The surface this nanobody covers is mostly helical, with exposed phenylalanines, leucines and isoleucines bordered by glutamates and polar loop residues. It belongs to a retrotransposon gag domain-containing protein from Dendrobium catenatum.

Target sequence: MFRDWYVPMTARRSMQDKFNRLVQGDGTIIEYEAEFTMLSRYASHLIPNTEEKFHRFLCGLRDSIRQPLVPLGIKDYSTLVERA

Starting nanobody: QVQLQESGGGLVQTGGSLRLSCKASGRTSDILATAWSRQAPGKQREFVASIYHALELTYYSGSVKGRFTVSRDNAKETVYLQMNDLKPEDSAVYYCAAVARVSDDYSDTAKVYWGRGTQVTVSS

In silico complex, binder last:
């Protein structure tokens, strides 16, 4: 991607909207990881630190991947899913 | 399958430091995340720290945040827990756990694998 100062305001809002809707869905974990990495650059205000970024990332995972991660003490993200 | 072996535990004085290692073997490319947990005698196992491998996203329990750091060396298939400013309350058996994709599963499922643990004892 070109440098951030080059991206128009409307394109930045579109990327932010895509980030807000981003979930793994039917995609692979590798595809979701890549898309999350790319879009998260436009959402720094929504994920201001690593902890919030991790929580948001988990929120979009398919249940079959997400469920085994929950017992490792990672915060329950069900409330984030409700807000989406 | 995935096998995990912890090392680096031992006896240390209050205020000291230790570095734990969690070495993975087997289908290590399937590992998505590694977490550290600990269990003191008579207590339930509690979460300490975790790292999601591909994005290196980390998360810490409130009791260790600012003192412990989890990191990963991809080339060595090892996840580390750097423990600084240790307190007697940190004494426990420390376990690593890995969440790994199940190969050949179109539904993208994952399983948890546990290590055997390493003892950390912090003296007054």

Residues are numbered sequentially along each chain, not by an antibody convention. All structures and effects on binding described here are computed, not measured. Each variant makes two mutations in the binder and is compared with the parent, the best design so far.

The first variant puts methionine in place of Ala33, which grazes target Leu69, and glutamate in place of Asp108, which contacts target Gln24, Ser64 and Ile65. The prediction is an improvement, and this variant becomes the parent. Met33 reaches target Phe54 and Leu69, while Glu108 lies against target Thr28 and Arg62 and keeps the backbone hydrogen bond to Ser64. Longer side chains may fill space that the originals leave open.

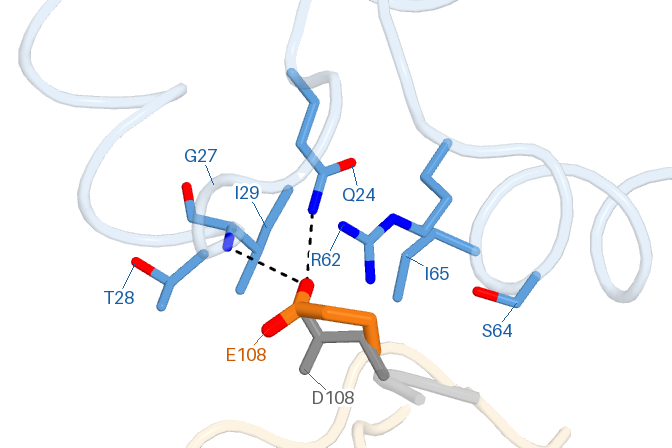
Glutamate (orange) in place of Asp108 (gray), with target residues (blue) including Gln24, Thr28, Arg62 and Ser64. Throughout, dashed lines are the polar contacts of just the one model drawn; the discussion ignores those that don't recur across predictions.

Next come valine in place of Ala35, which rests on target Leu72, and arginine in place of Lys111, which brushes target Pro68. Predicted affinity stays about as it is, and the parent is kept. Val35 meets the same leucine and Arg111 finds no stable partner, so the interface seems little altered.

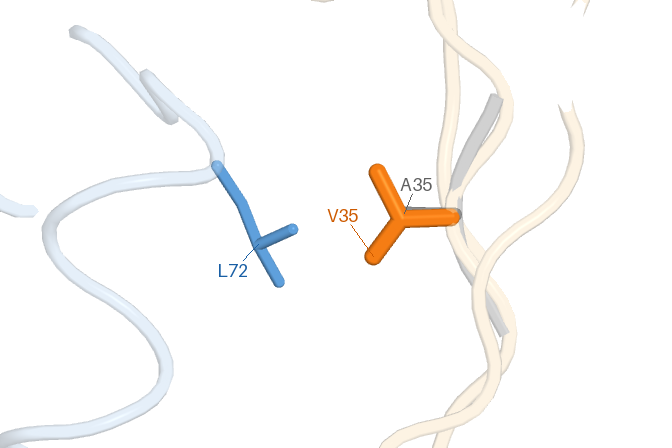
Valine in place of Ala35, beside target Leu72.

Binder Tyr59 lies against target Glu51 and Phe54, and binder Val99 against target Leu69. With tryptophan in place of Tyr59 and aspartate in place of Val99, the computed effect on binding is strongly negative. No reliable pose emerges, so the new contacts are unknown, though a charge beside a leucine is plausibly costly.

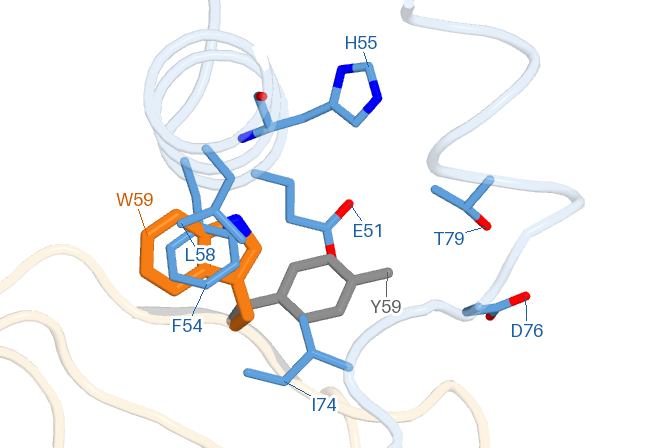
Tryptophan in place of Tyr59, laid onto the parent's pose near target Glu51, Phe54 and Ile74.

Another variant has leucine in place of Tyr106, which has no lasting target contact, and methionine in place of Ala110, which touches target Ile65. The prediction points to a loss in affinity. Met110 adds target Pro68, while binder Glu108 gains a salt bridge to target Arg62 but loses its backbone bond to Ser64. The added bulk may displace the binder's CDR3 loop.

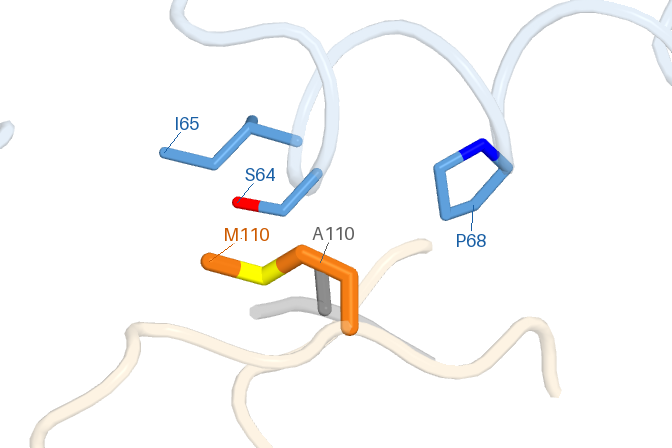
Methionine in place of Ala110, with target Ser64, Ile65 and Pro68.

Binder Tyr52 hydrogen bonds to target Glu33 and leans on Phe57, while binder Thr58 skims target Thr50 and Phe54. Modelling suggests that leucine in place of Tyr52 and valine in place of Thr58 leave affinity about where it was, so neither is kept. Leu52 contacts target Phe54 and Phe57, and this nonpolar packing may offset the lost hydrogen bond.

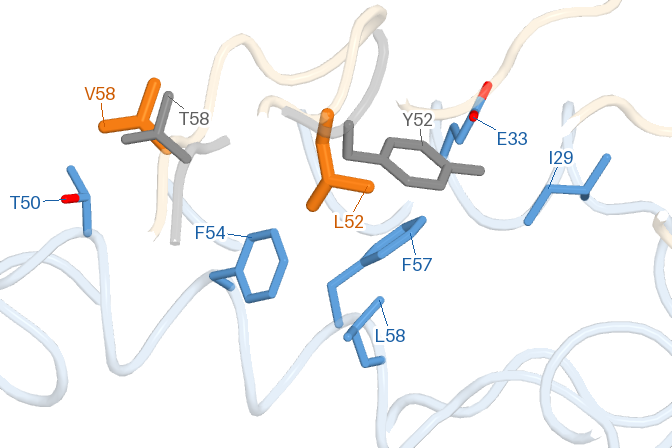
Leucine in place of Tyr52 and valine in place of Thr58, with target Glu33, Thr50, Phe54 and Phe57.

Phenylalanine in place of Leu32, which touches target Ile29, is paired with leucine in place of Ala54, which touches target Glu33. The result is a large predicted regression from the parent. Phe32 adds target Ile65 and Leu54 stays on Glu33. The contacts do not explain the loss, though leucine may screen that carboxylate from water.

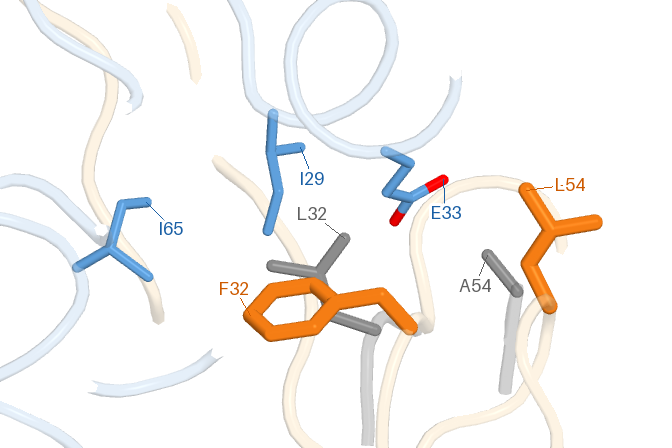
Phenylalanine in place of Leu32 and leucine in place of Ala54, with target Ile29, Glu33 and Ile65.

Binder Ala97 scarcely reaches target Leu72, and binder Thr109 sits on target Ser64. Valine in place of Ala97 with leucine in place of Thr109 greatly weakens predicted affinity. The binder cannot be placed with confidence, leaving the cause unresolved.

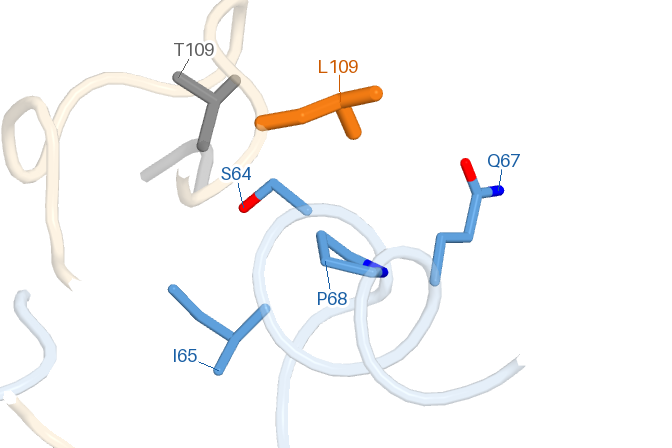
Leucine in place of Thr109, with target Ser64, Ile65, Gln67 and Pro68.

Now consider leucine in place of Val99 and glutamine in place of Ala110, residues that touch target Leu69 and Ile65 respectively. The modelled effect on binding is strongly negative. Leu99 shifts to target Pro68, Gln110 stays on Ile65, and binder Leu32 and Leu55 lose contacts, suggesting that larger residues here change how the binder sits.

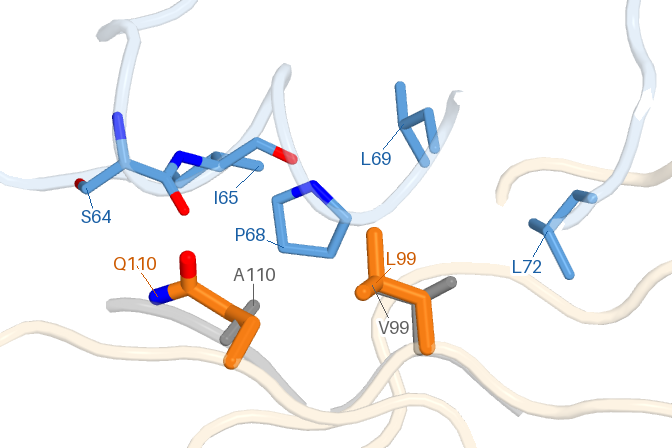
Glutamine in place of Ala110 and leucine in place of Val99, with target Ile65, Pro68 and Leu69.

Phenylalanine in place of Tyr59 removes a hydroxyl from the ring lying on target Glu51 and Phe54, while valine in place of Ala110 adds bulk at target Ile65. A loss in affinity is expected. Phe59 keeps both partners and Val110 adds target Pro68, so the contacts offer no clear reason.

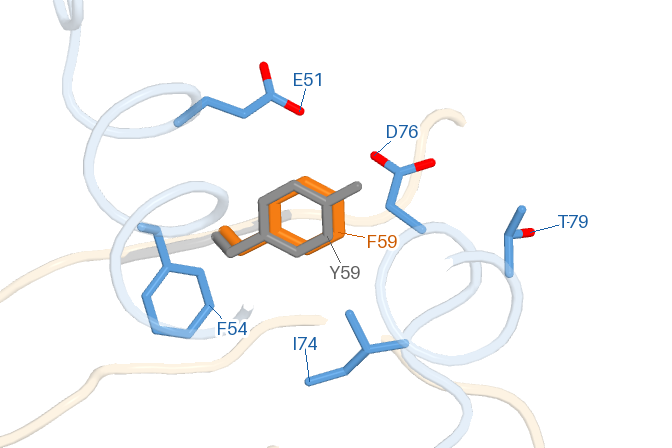
Phenylalanine in place of Tyr59, near target Glu51 and Phe54.

Serine in place of Tyr59 removes that ring altogether, and comes with glycine in place of Tyr106, which has no regular target partner. Modelling puts affinity higher than before, and this variant becomes the parent. Ser59 still touches target Phe54 and now hydrogen bonds to target Glu51, as does the backbone of binder Tyr60. A small donor probably lets the glutamate approach, although Gly106 may also help by freeing the CDR3 backbone.

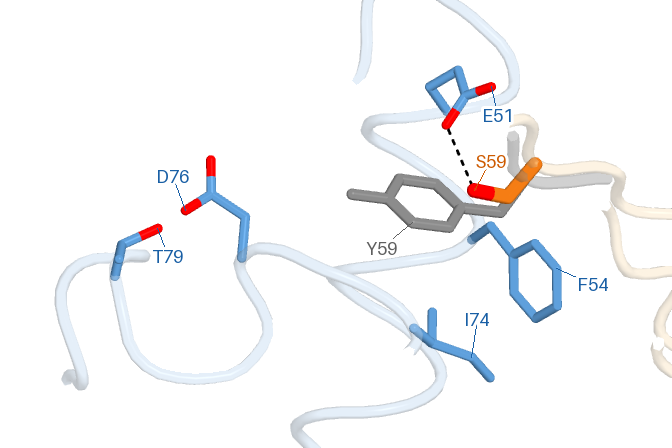
Serine in place of Tyr59, near target Glu51 and Phe54.

In this parent, Met33 contacts target Phe54 and Ile74, and Ala54 only grazes target Glu33. Alanine in place of Met33 with serine in place of Ala54 gives a predicted regression. Ser54 gains a hydrogen bond to target Glu33, but Ala33 merely brushes target Leu69. The new bond apparently cannot repay the lost hydrophobic packing.

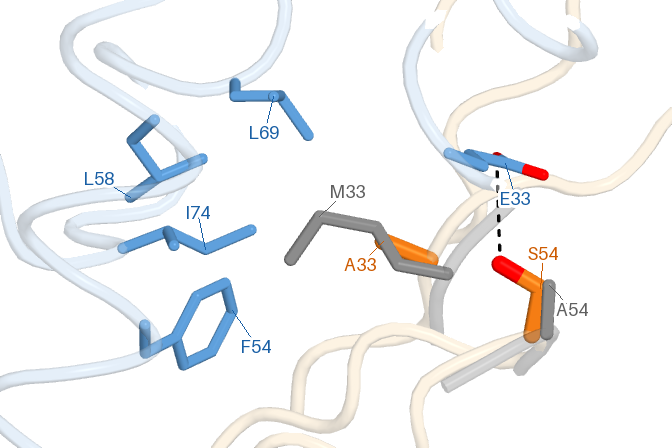
Alanine in place of Met33 and serine in place of Ala54, with target Glu33, Phe54, Leu69 and Ile74.

The next variant carries tyrosine in place of Leu32, the neighbour of target Ile29, and phenylalanine in place of Thr109, the neighbour of target Ser64. Computed affinity weakens sharply. Both contacts persist, and Tyr32 adds packing and a hydrogen bond to the backbone of target Ile65. Binder Ser50 and Leu55 lose contacts, however, hinting that the rings fit at the expense of CDR2.

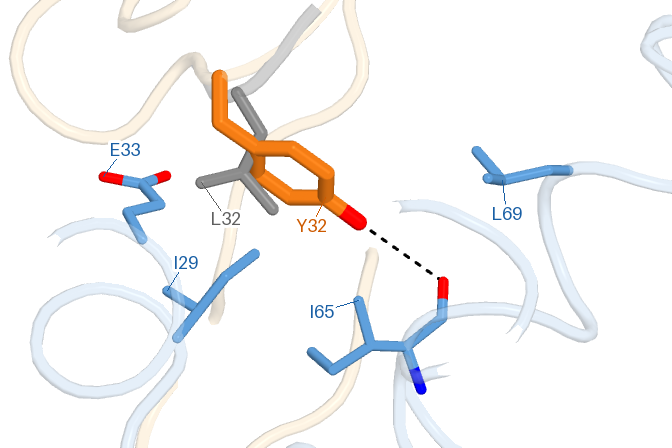
Tyrosine in place of Leu32, near target Ile29 and Ile65.

Glycine in place of Ala97 removes a methyl near target Leu72, and isoleucine in place of Val99 adds one at target Leu69. The predicted effect on binding is negative. Ile99 spans target Pro68, Leu69 and Leu72, but binder Glu108 loses a hydrogen bond to target Gln24 and binder Ala110 leaves Pro68. One part of CDR3 seems to gain at another's cost.

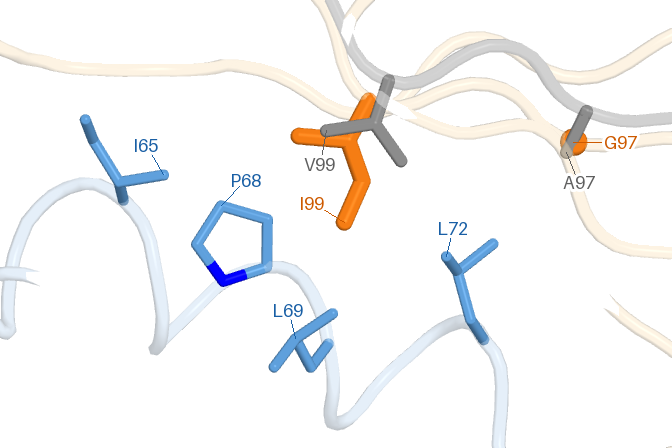
Isoleucine in place of Val99 and glycine in place of Ala97, with target Pro68, Leu69 and Leu72.

Binder Tyr52 now touches target Phe54 and Phe57 and bonds to target Glu33, which binder Ala54 skims. Methionine in place of Tyr52 with lysine in place of Ala54 is expected to lower affinity. Met52 keeps both phenylalanines but loses the hydrogen bond. Lys54 touches the glutamate without forming a salt bridge, so it probably offers little compensation.

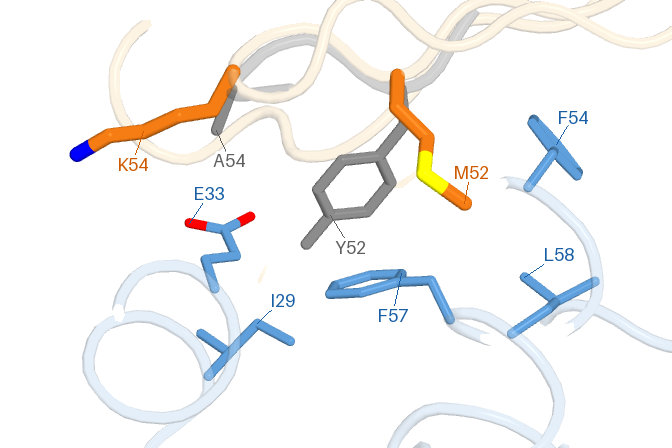
Methionine in place of Tyr52 and lysine in place of Ala54, with target Glu33, Phe54 and Phe57.

Tyrosine in place of Leu55, which lies on target Glu33, Phe36 and Phe57, accompanies tryptophan in place of Val99, which meets target Leu69. Modelling leaves affinity far lower than before. Tyr55 hydrogen bonds to target Thr37 and the Glu33 backbone, and Trp99 extends to target Leu58, Leu61 and Ile65. Yet binder Ser50, Tyr60 and Thr109 lose contacts, as though the large rings prop the surfaces apart.

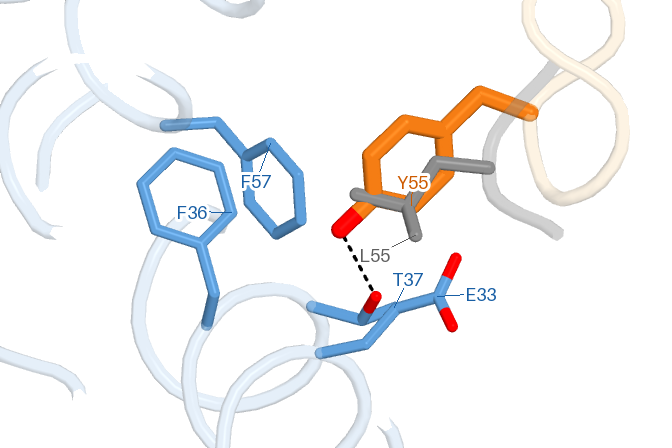
Tyrosine in place of Leu55, with target Glu33, Phe36, Thr37 and Phe57.

The parent's Glu108 hydrogen bonds to target Gln24 and the backbone of target Ile29, as its Tyr52 does to target Glu33. Phenylalanine in place of Tyr52 with isoleucine in place of Glu108 is a large computed regression. Phe52 packs against target Phe54, Phe57 and Leu61, while Ile108 retains only a backbone bond to target Ser64. Losing the side-chain hydrogen bonds is a likely cause.

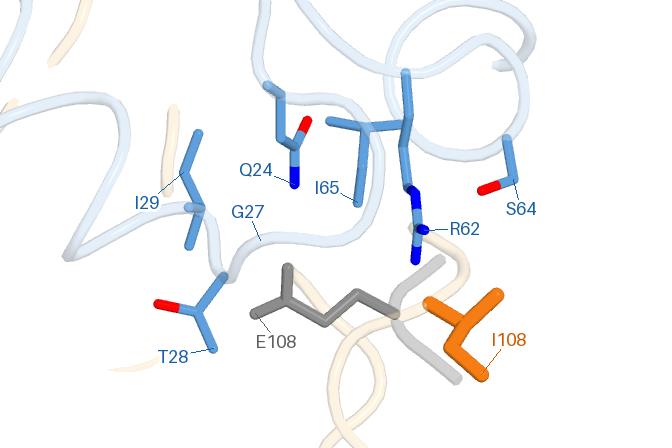
Isoleucine in place of Glu108, near target Gln24, Ile29 and Ser64.

Tyrosine in place of Ala54, at the edge of target Glu33, is combined with glutamine in place of Glu108, which holds target Gln24, Thr28 and Ile29. The pair greatly weakens predicted affinity. Tyr54 rests on target Glu33, and Gln108 leaves those partners to hydrogen bond with target Arg62. Their loop may prefer a carboxylate, though the tyrosine's bulk could also be responsible.

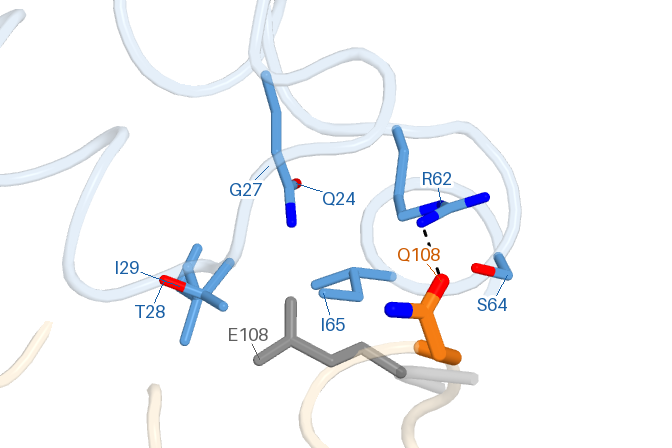
Glutamine in place of Glu108, near target Gln24, Ile29 and Arg62.

The best design, predicted to bind far better than the start, carries methionine in place of Ala33, serine in place of Tyr59, glycine in place of Tyr106 and glutamate in place of Asp108.

Final nanobody: QVQLQESGGGLVQTGGSLRLSCKASGRTSDILMTAWSRQAPGKQREFVASIYHALELTSYSGSVKGRFTVSRDNAKETVYLQMNDLKPEDSAVYYCAAVARVSDDGSETAKVYWGRGTQVTVSS

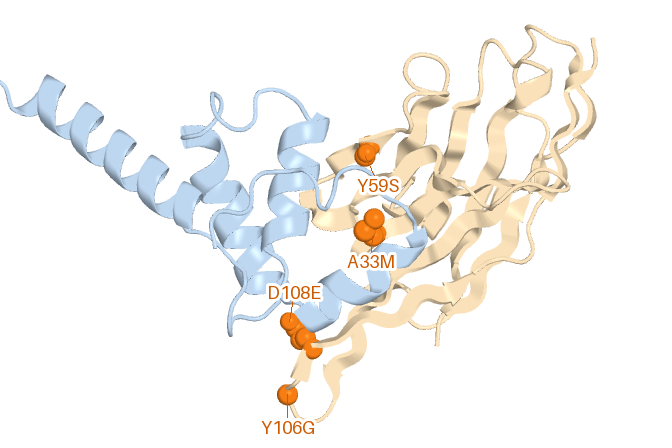
The final complex, with the target pale blue, the binder pale orange and the side chains that differ from the start as orange spheres.

Because the mutations come in pairs, preferences at single positions remain inferences. The predictions favor hydrophobic cover for target Phe36, Phe54, Phe57 and Ile74, supplied by binder Met33, Phe47, Tyr52, Leu55 and Leu57. Around it they favor well-placed polar groups: a small donor at binder position 59 for target Glu51, and glutamate at 108 for target Gln24 and the Ile29 backbone. Binder Tyr52 also bonds to target Glu33, although leucine is tolerated there in one pairing.

Along the target helix from Ser64 to Leu72, the predictions favor compact binder residues, Val99, Thr109 and Ala110, with Val112 and Trp114 completing the cover. They disfavor variants with charge at binder position 99, aromatic rings at 32, or larger side chains at 54, 99, 109 and 110. On this surface, the contacts a larger residue gains often come with losses elsewhere.